How does a binder grip a patch that offers mostly a tryptophan ring, a proline, sulfur-bearing side chains and stretches of bare backbone? Nonpolar surface gains from being covered, while backbone groups need hydrogen-bond partners once water is pushed away. That is the problem posed by the loops around W30, M73 and A91 of a thioredoxin-like protein from Haliotis. Every structure and outcome here is computed, and none is measured.

Target: MRVLDTKAEFDQILAGSPGKLIVVDFYATWCGPCVKIAPILKSLSEKYFQVMFFKVDVDNNSETSKACCISCMPTFKFYKNGQEVDKLEGADEEALEDKIRSNMK

Starting nanobody: EVQLVESGGGLVQPGGSLRLSCTASGMTSGDNILGWYRQAPGNQRELAATITSDGITNYADSVKGRFTISRDKNTVYLQMNSLKPEDTAVYYCHLVLIITEILIRQYWGQGTQVTVSS

The predicted pose of the binder on its target:
């Protein structure tokens, strides 16, 4: 699962996939819930292969996390056509899959 | 509303010392982590040191042995000794609140400049 290292890379990804659902996991390596849900997110990325999944480390890409106003972790942001269409705060596995399914249509 | 107010930054010669402080106001009670991050121009923000509400400390290798983190309830301190030009950065106070077992919340201070130069 690709980690976006810069704001420019983040912007490029959002612009480059018209019509597809993009899920971005905002995480930190010291965030316990973020670490616990990572294997589940990987499994979901394999199950929903038409959905694009990316990660942002809030420490290594602070410009992006600041621009996205990330105050809670993990935060999953859902994008279509360059615009945020949904958000999930917290490592809630069931809610994560539910939001993927509802937003991928 | 949680607010983090830093102080203690400044200009110092190599080998000198500074003590940073940060007070977290408006915190709810509970498990938390206070810490310091730093960011030099053109670099990513990096951890310097953390301390949990029960006193467990962690240090980046680059500062271990020179920096000491301590706390008194909602105030965190960073004693910086044997300062080097490489320590020049904006130092940010950082607070992590453990909200639930699946959710954490973080807060940042505005930052305080530390400049180490001859």
């Amino acid at each position: 699962m690709r980690v976006l290292d810069t704001k420019a890379e983040f912007d490029q990804i959002l612009a480059g996939s018209p019509g597809k659902l993009i899920v971005v996991d905002f995480y930190a390596t010291w965030c316990g819930p973020c670490v616990k849900i990572a294997p589940i997110l990987k499994s979901l990325s394999e199950k929903y292969f038409q959905v694009m999944f990316f990660k942002v480390d809030v420490d290594n890409n602070s410009e992006t996390s600041k621009a996205c106003c990330i105050s809670c972790m993990p935060t999953f942001k859902f994008y279509k056509n360059g615009q945020e269409v949904d958000k999930l705060e917290g490592a809630d596995e069931e809610a994560l899959e539910d939001k993927i399914r509802s937003n991928m249509k | 509303e949680v607010q983090l107010v830093e102080s203690g930054g400044g200009l110092v010669q190599p080998g000198g010392s500074l003590r940073l402080s940060c007070t977290a106001s408006g915190m709810t009670s509970g498990d938390n982590i206070l810490g310091w991050y730093r960011q030099a121009p053109g670099n990513q923000r990096e951890l310097a040191a953390t301390i949990t509400s029960d006193g467990i400390t962690n240090y980046a290798d680059s500062v271990k042995g020179r920096f000491t983190i301590s706390r008194d309830k909602n105030t965190v301190y960073l004693q910086m000794n044997s300062l080097k030009p490489e320590d020049t950065a904006v130092y940010y106070c950082h607070l992590v609140l453990i909200i639930t077992e699946i959710l954490i919340r973080q807060y940042w201070g505005q930052g305080t400049q530390v400049t180490v130069s001859s």

Numbering runs sequentially along each chain, without an antibody scheme. Edits are always in the binder, and each design is compared with its parent, the best design so far.

What do E101G and L103A do in the binder's CDR3? E101 only grazes target P33, while L103 rests against target C72, E89 and G90.

Result: The design is predicted to bind worse and is dropped. G101 still grazes P33, and A103 only brushes the nearby surface. Losing the leucine's reach is the likelier cause, though the edits are not separated.

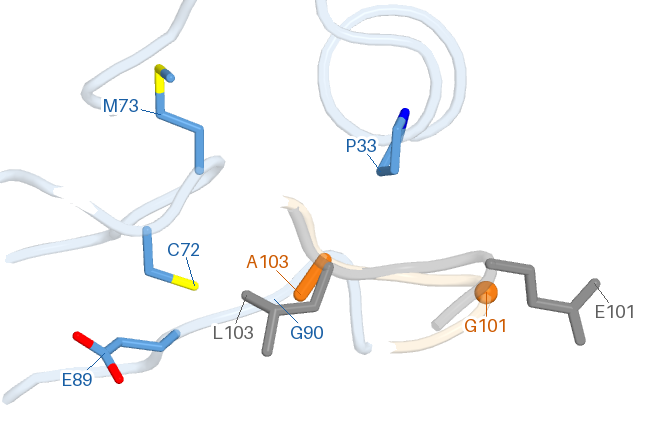
L103A and E101G near target P33, C72, E89 and G90, with old side chains gray, new ones orange and target residues blue. The close-ups each come from a single predicted structure, whose polar contacts are dashed; the text counts only contacts that most of the models share.

How do I102L and I104L compare? Binder I102 touches target A91 and D92, and I104 lies against target W30, P33 and M73. Their backbones hydrogen-bond to those of A91 and M73, respectively.

Result: Predicted binding is better, and this becomes the parent. Both backbone bonds remain. L102 gives up D92, while L104 trades packing against M73 for C31. In the binder's framework, Y37 gains a hydrogen bond to target D59, and Q44 shifts toward N61 and S62. Leucine, branching farther from the backbone, may fit more comfortably, but neither edit can claim the gain alone.

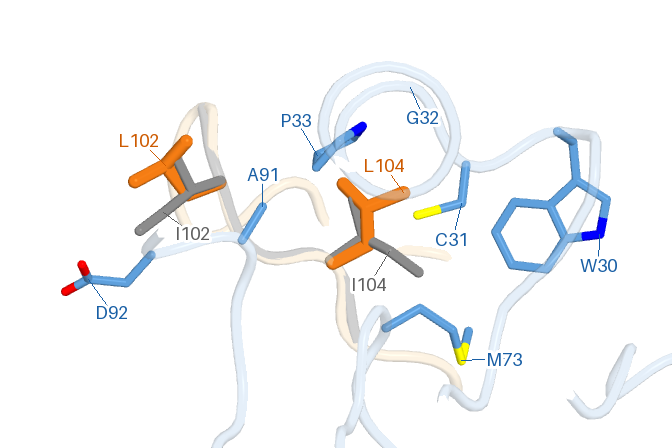
I104L and I102L beside target W30, C31, P33, M73, A91 and D92.

What about L102F with R105N? Binder L102 sits against target A91, and R105 against target C72.

Result: This pair is predicted to bind far worse and is set aside. F102 keeps the A91 contacts, but N105 hardly reaches S71 or C72. Arginine's long stem may supply useful cover, though the contacts explain little of so large a loss.

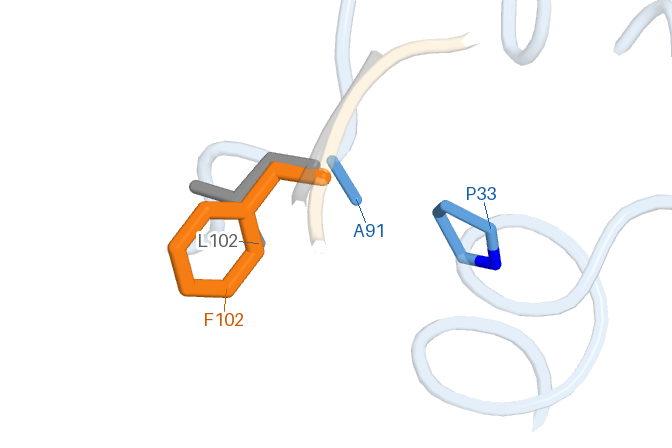
L102F beside target P33 and A91.

What follows from L102A, L104D and Q106R? Binder L102 meets target A91, and L104 covers W30, C31 and P33. Q106 touches target S71 and M73 and hydrogen-bonds to the backbones of I70 and S71.

Result: The prediction is for worse binding, so the parent stays. A102 holds on to A91, and R106 forms a salt bridge with target D59, but D104 loses W30 and C31. Placing a charge against nonpolar surface probably costs more than the bridge returns.

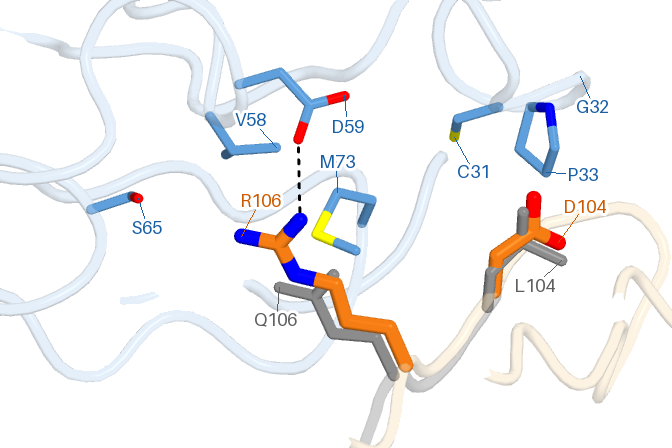
L104D and Q106R among target C31, P33, V58, D59 and M73.

Does E101D matter? The binder's glutamate makes only glancing contact with target P33.

Result: Predicted binding is about the same, and the edit is not kept. The shorter aspartate has the same charge and the same faint contact, suggesting that length matters little here.

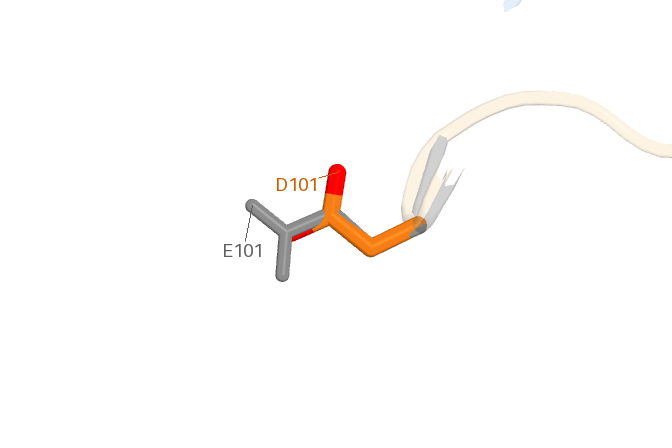
E101D, with no target residue close enough to draw.

What happens with I56S and L104G? Binder I56, in CDR2, has no lasting target contact, while L104 covers target W30, C31 and P33.

Result: The design is predicted to bind far worse and is discarded. No reliable bound arrangement emerges. Glycine removes the side chain and loosens the backbone, making L104G the likelier culprit.

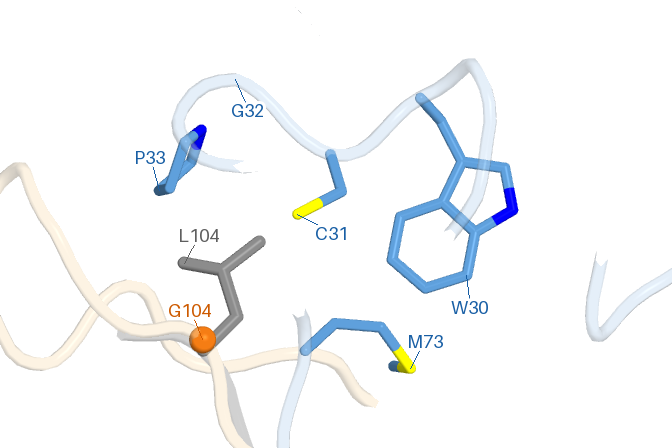
L104G beside target W30, C31, P33 and M73.

How do V96I and L102V fare? Binder V96 leans on target W30, and L102 on target A91.

Result: Far worse binding is predicted, and the parent stands. Both new residues keep the same partners, so the contacts do not explain the drop.

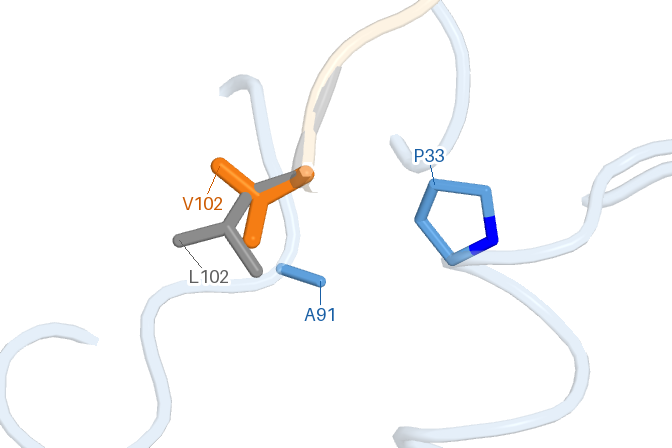
L102V next to target P33 and A91.

What if three leucines change through L102Y, L103Y and L104M? In order, they touch target A91; C72, E89 and G90; and W30, C31 and P33.

Result: The trio is predicted to bind worse and goes no further. M104 preserves the leucine's contacts, but Y102 keeps only its backbone bond to A91, and Y103 loses G90. Flat rings may settle less well against these small residues.

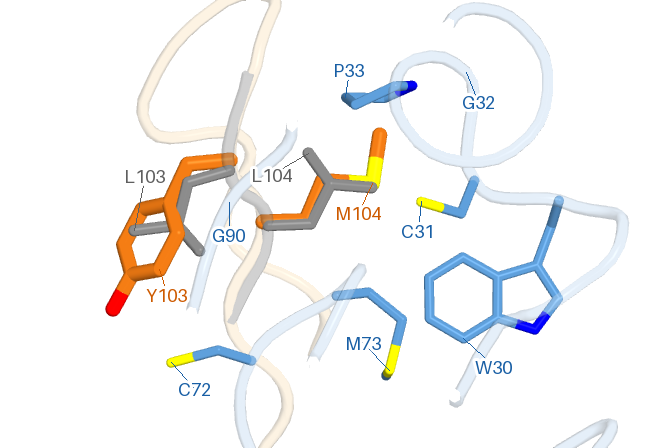
L104M and L103Y near target W30, C31, P33, C72 and G90.

And L102K with L103N? The binder's L102 contacts target A91, and its L103 spans C72, E89 and G90.

Result: Predicted binding is worse, leaving the parent in place. K102 still meets A91, but N103 retains only G90. A polar amide is probably a poor substitute for leucine over the cysteine.

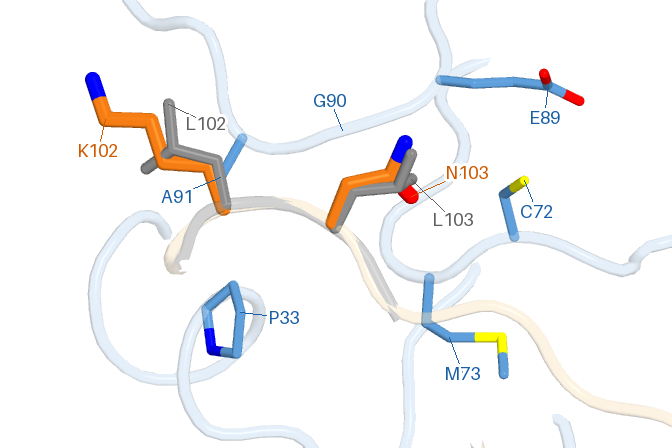
L102K and L103N near target C72, E89, G90 and A91.

What comes of L103I and L104A? Binder L103 lies across target C72, E89 and G90, and L104 across W30, C31 and P33.

Result: This design is predicted to bind far worse and is rejected. I103 keeps the same neighbors, whereas A104 has only its backbone bond to M73. The uncovered surface around W30 is the likely cost.

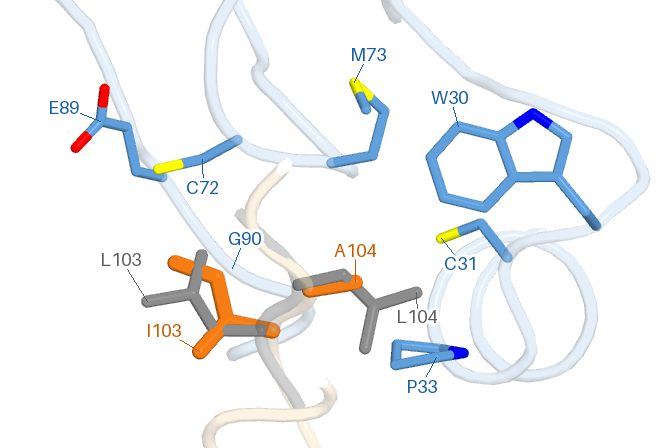
L103I and L104A among target W30, C31, P33, C72, E89 and G90.

How does the loop take L102F, L103E and L104S? These binder leucines cover target A91, the C72 and G90 surface, and the W30 patch, respectively.

Result: Binding is predicted to be far worse, and the edits are dropped. The complex has no dependable structure. Plausibly, serine leaves W30 exposed while the new glutamate is repelled by target E89.

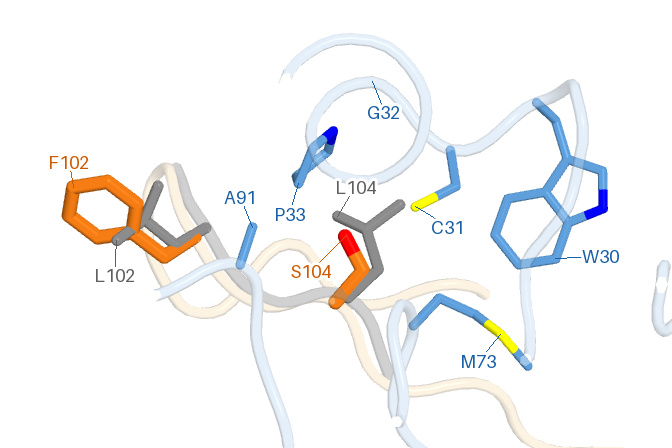
L104S and L102F near target W30, C31, P33, M73 and A91.

What is the effect of L102I, L103H and R105Y? Binder L102 touches target A91, while L103 and R105 both touch target C72.

Result: The parent stays, as the prediction is for far worse binding. The binder's placement is too uncertain to read contacts. Isoleucine served at 102 in the starting design, so suspicion falls on the rings introduced around C72.

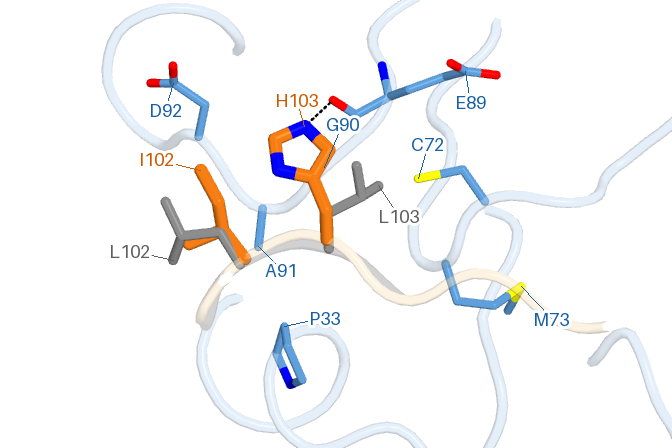
L102I and L103H near target C72, E89, G90, A91 and D92.

What about H94Y and V96W, earlier in CDR3? Both original binder residues rest against target W30.

Result: They are predicted to bind worse and are not retained. W96 reaches target W30, S71, C72 and M73, but Y94 loses steady contact, and binder Y37 lets go of target D59. The added bulk may push the framework out of position.

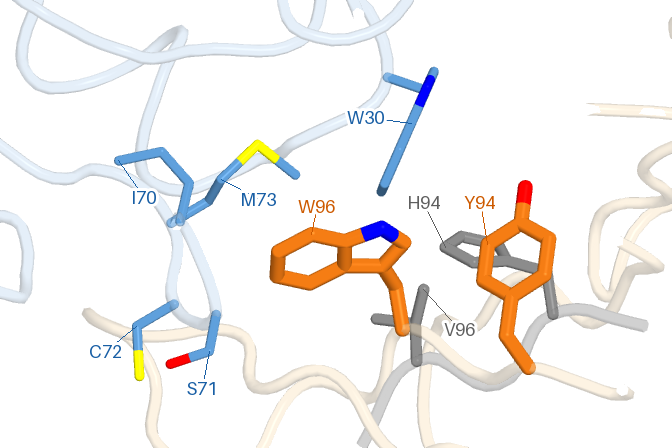
V96W and H94Y near target W30, S71, C72 and M73.

What does Q106M do alone? The binder's glutamine touches target S71 and M73, with hydrogen bonds to the backbones of I70 and S71.

Result: It is predicted to bind better and becomes the parent. M106 loses the hydrogen bond to I70 but keeps the backbone pairing with S71, and nestles among W30, I70, S71 and M73. Flexible nonpolar packing seems worth more here than the amide's hydrogen bond.

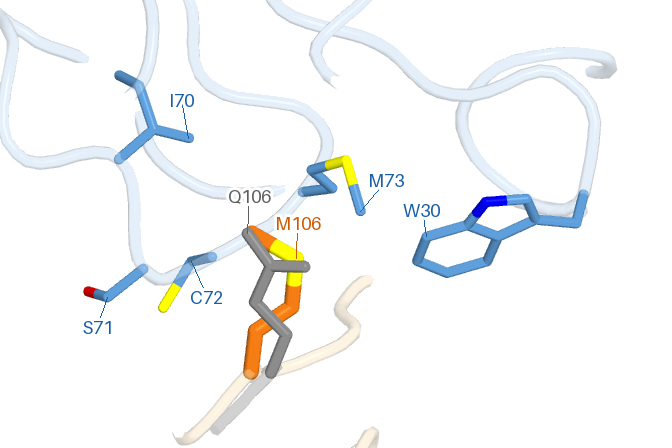
Q106M among target W30, I70, S71 and M73.

Do T52S, N58K and E101D make a difference? Binder T52 and N58, in CDR2, have no steady target contact, and E101 skims target P33.

Result: Predicted binding is essentially unchanged, so the parent remains. The replacements stay just as peripheral, which probably explains the indifference.

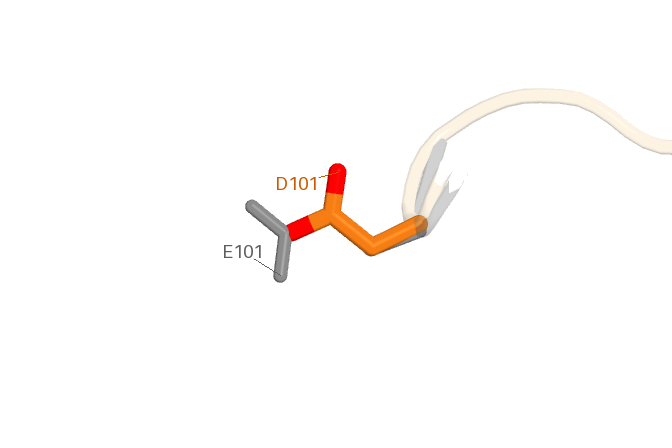
E101D, with no target residue near enough to show.

What of I33T, I98V and T100S? None of these binder residues, I33 in CDR1 and the others in CDR3, has a lasting target contact.

Result: This design is predicted to bind better and becomes the parent. The smaller replacements make no steady contacts either, so the contacts leave the gain unexplained. An effect on loop shape is possible.

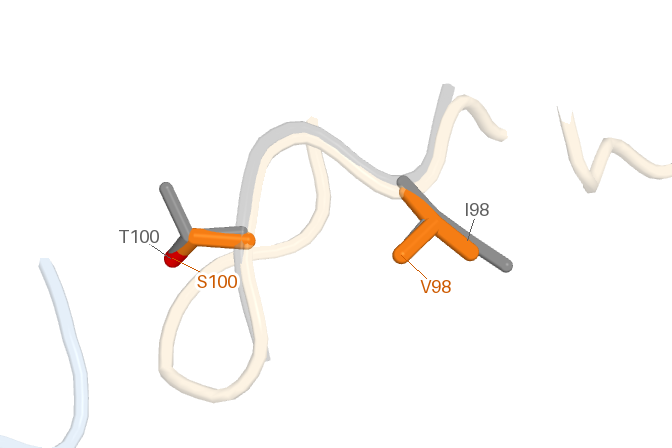
T100S and I98V, with no target residue close enough to draw.

That design is the best overall, carrying I33T, I98V, T100S, I102L, I104L and Q106M. It is predicted to bind far better than the start, with a confidently modelled interface.

Final nanobody: EVQLVESGGGLVQPGGSLRLSCTASGMTSGDNTLGWYRQAPGNQRELAATITSDGITNYADSVKGRFTISRDKNTVYLQMNSLKPEDTAVYYCHLVLVISELLLRMYWGQGTQVTVSS

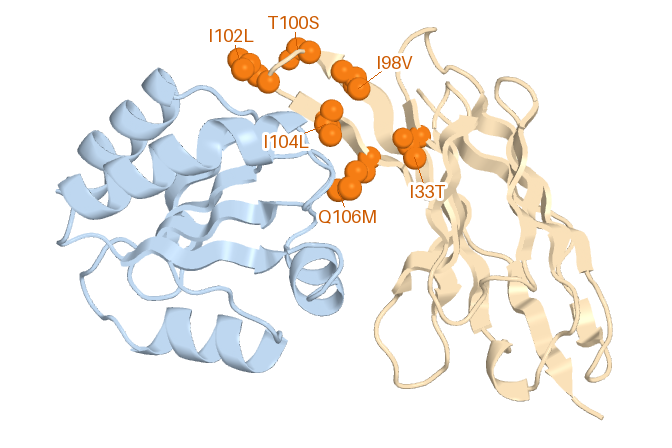
The final complex, with the target pale blue, the binder pale orange and side chains that differ from the start as orange spheres.

For this target, the predictions favor a CDR3 whose backbone at 102, 104 and 106 pairs with target A91, M73 and S71, backed by well-fitted nonpolar side chains. They favor leucine at 102 against A91, at 103 over C72, E89 and G90, and at 104 over W30, C31 and P33, with methionine at 106 between W30 and M73. Binder R105 against target C72, and H94 and V96 against W30, look worth keeping, as do the framework hydrogen bonds from Y37, Q44 and R45 to the target's D59 to E63 stretch.

The predictions disfavor small or polar residues at 103 and 104, extra bulk at 94 and 96, and aromatic rings at 102, 103 and 105. Those warnings come from combined edits, so they are less certain than the preference for methionine at 106, which was tested alone.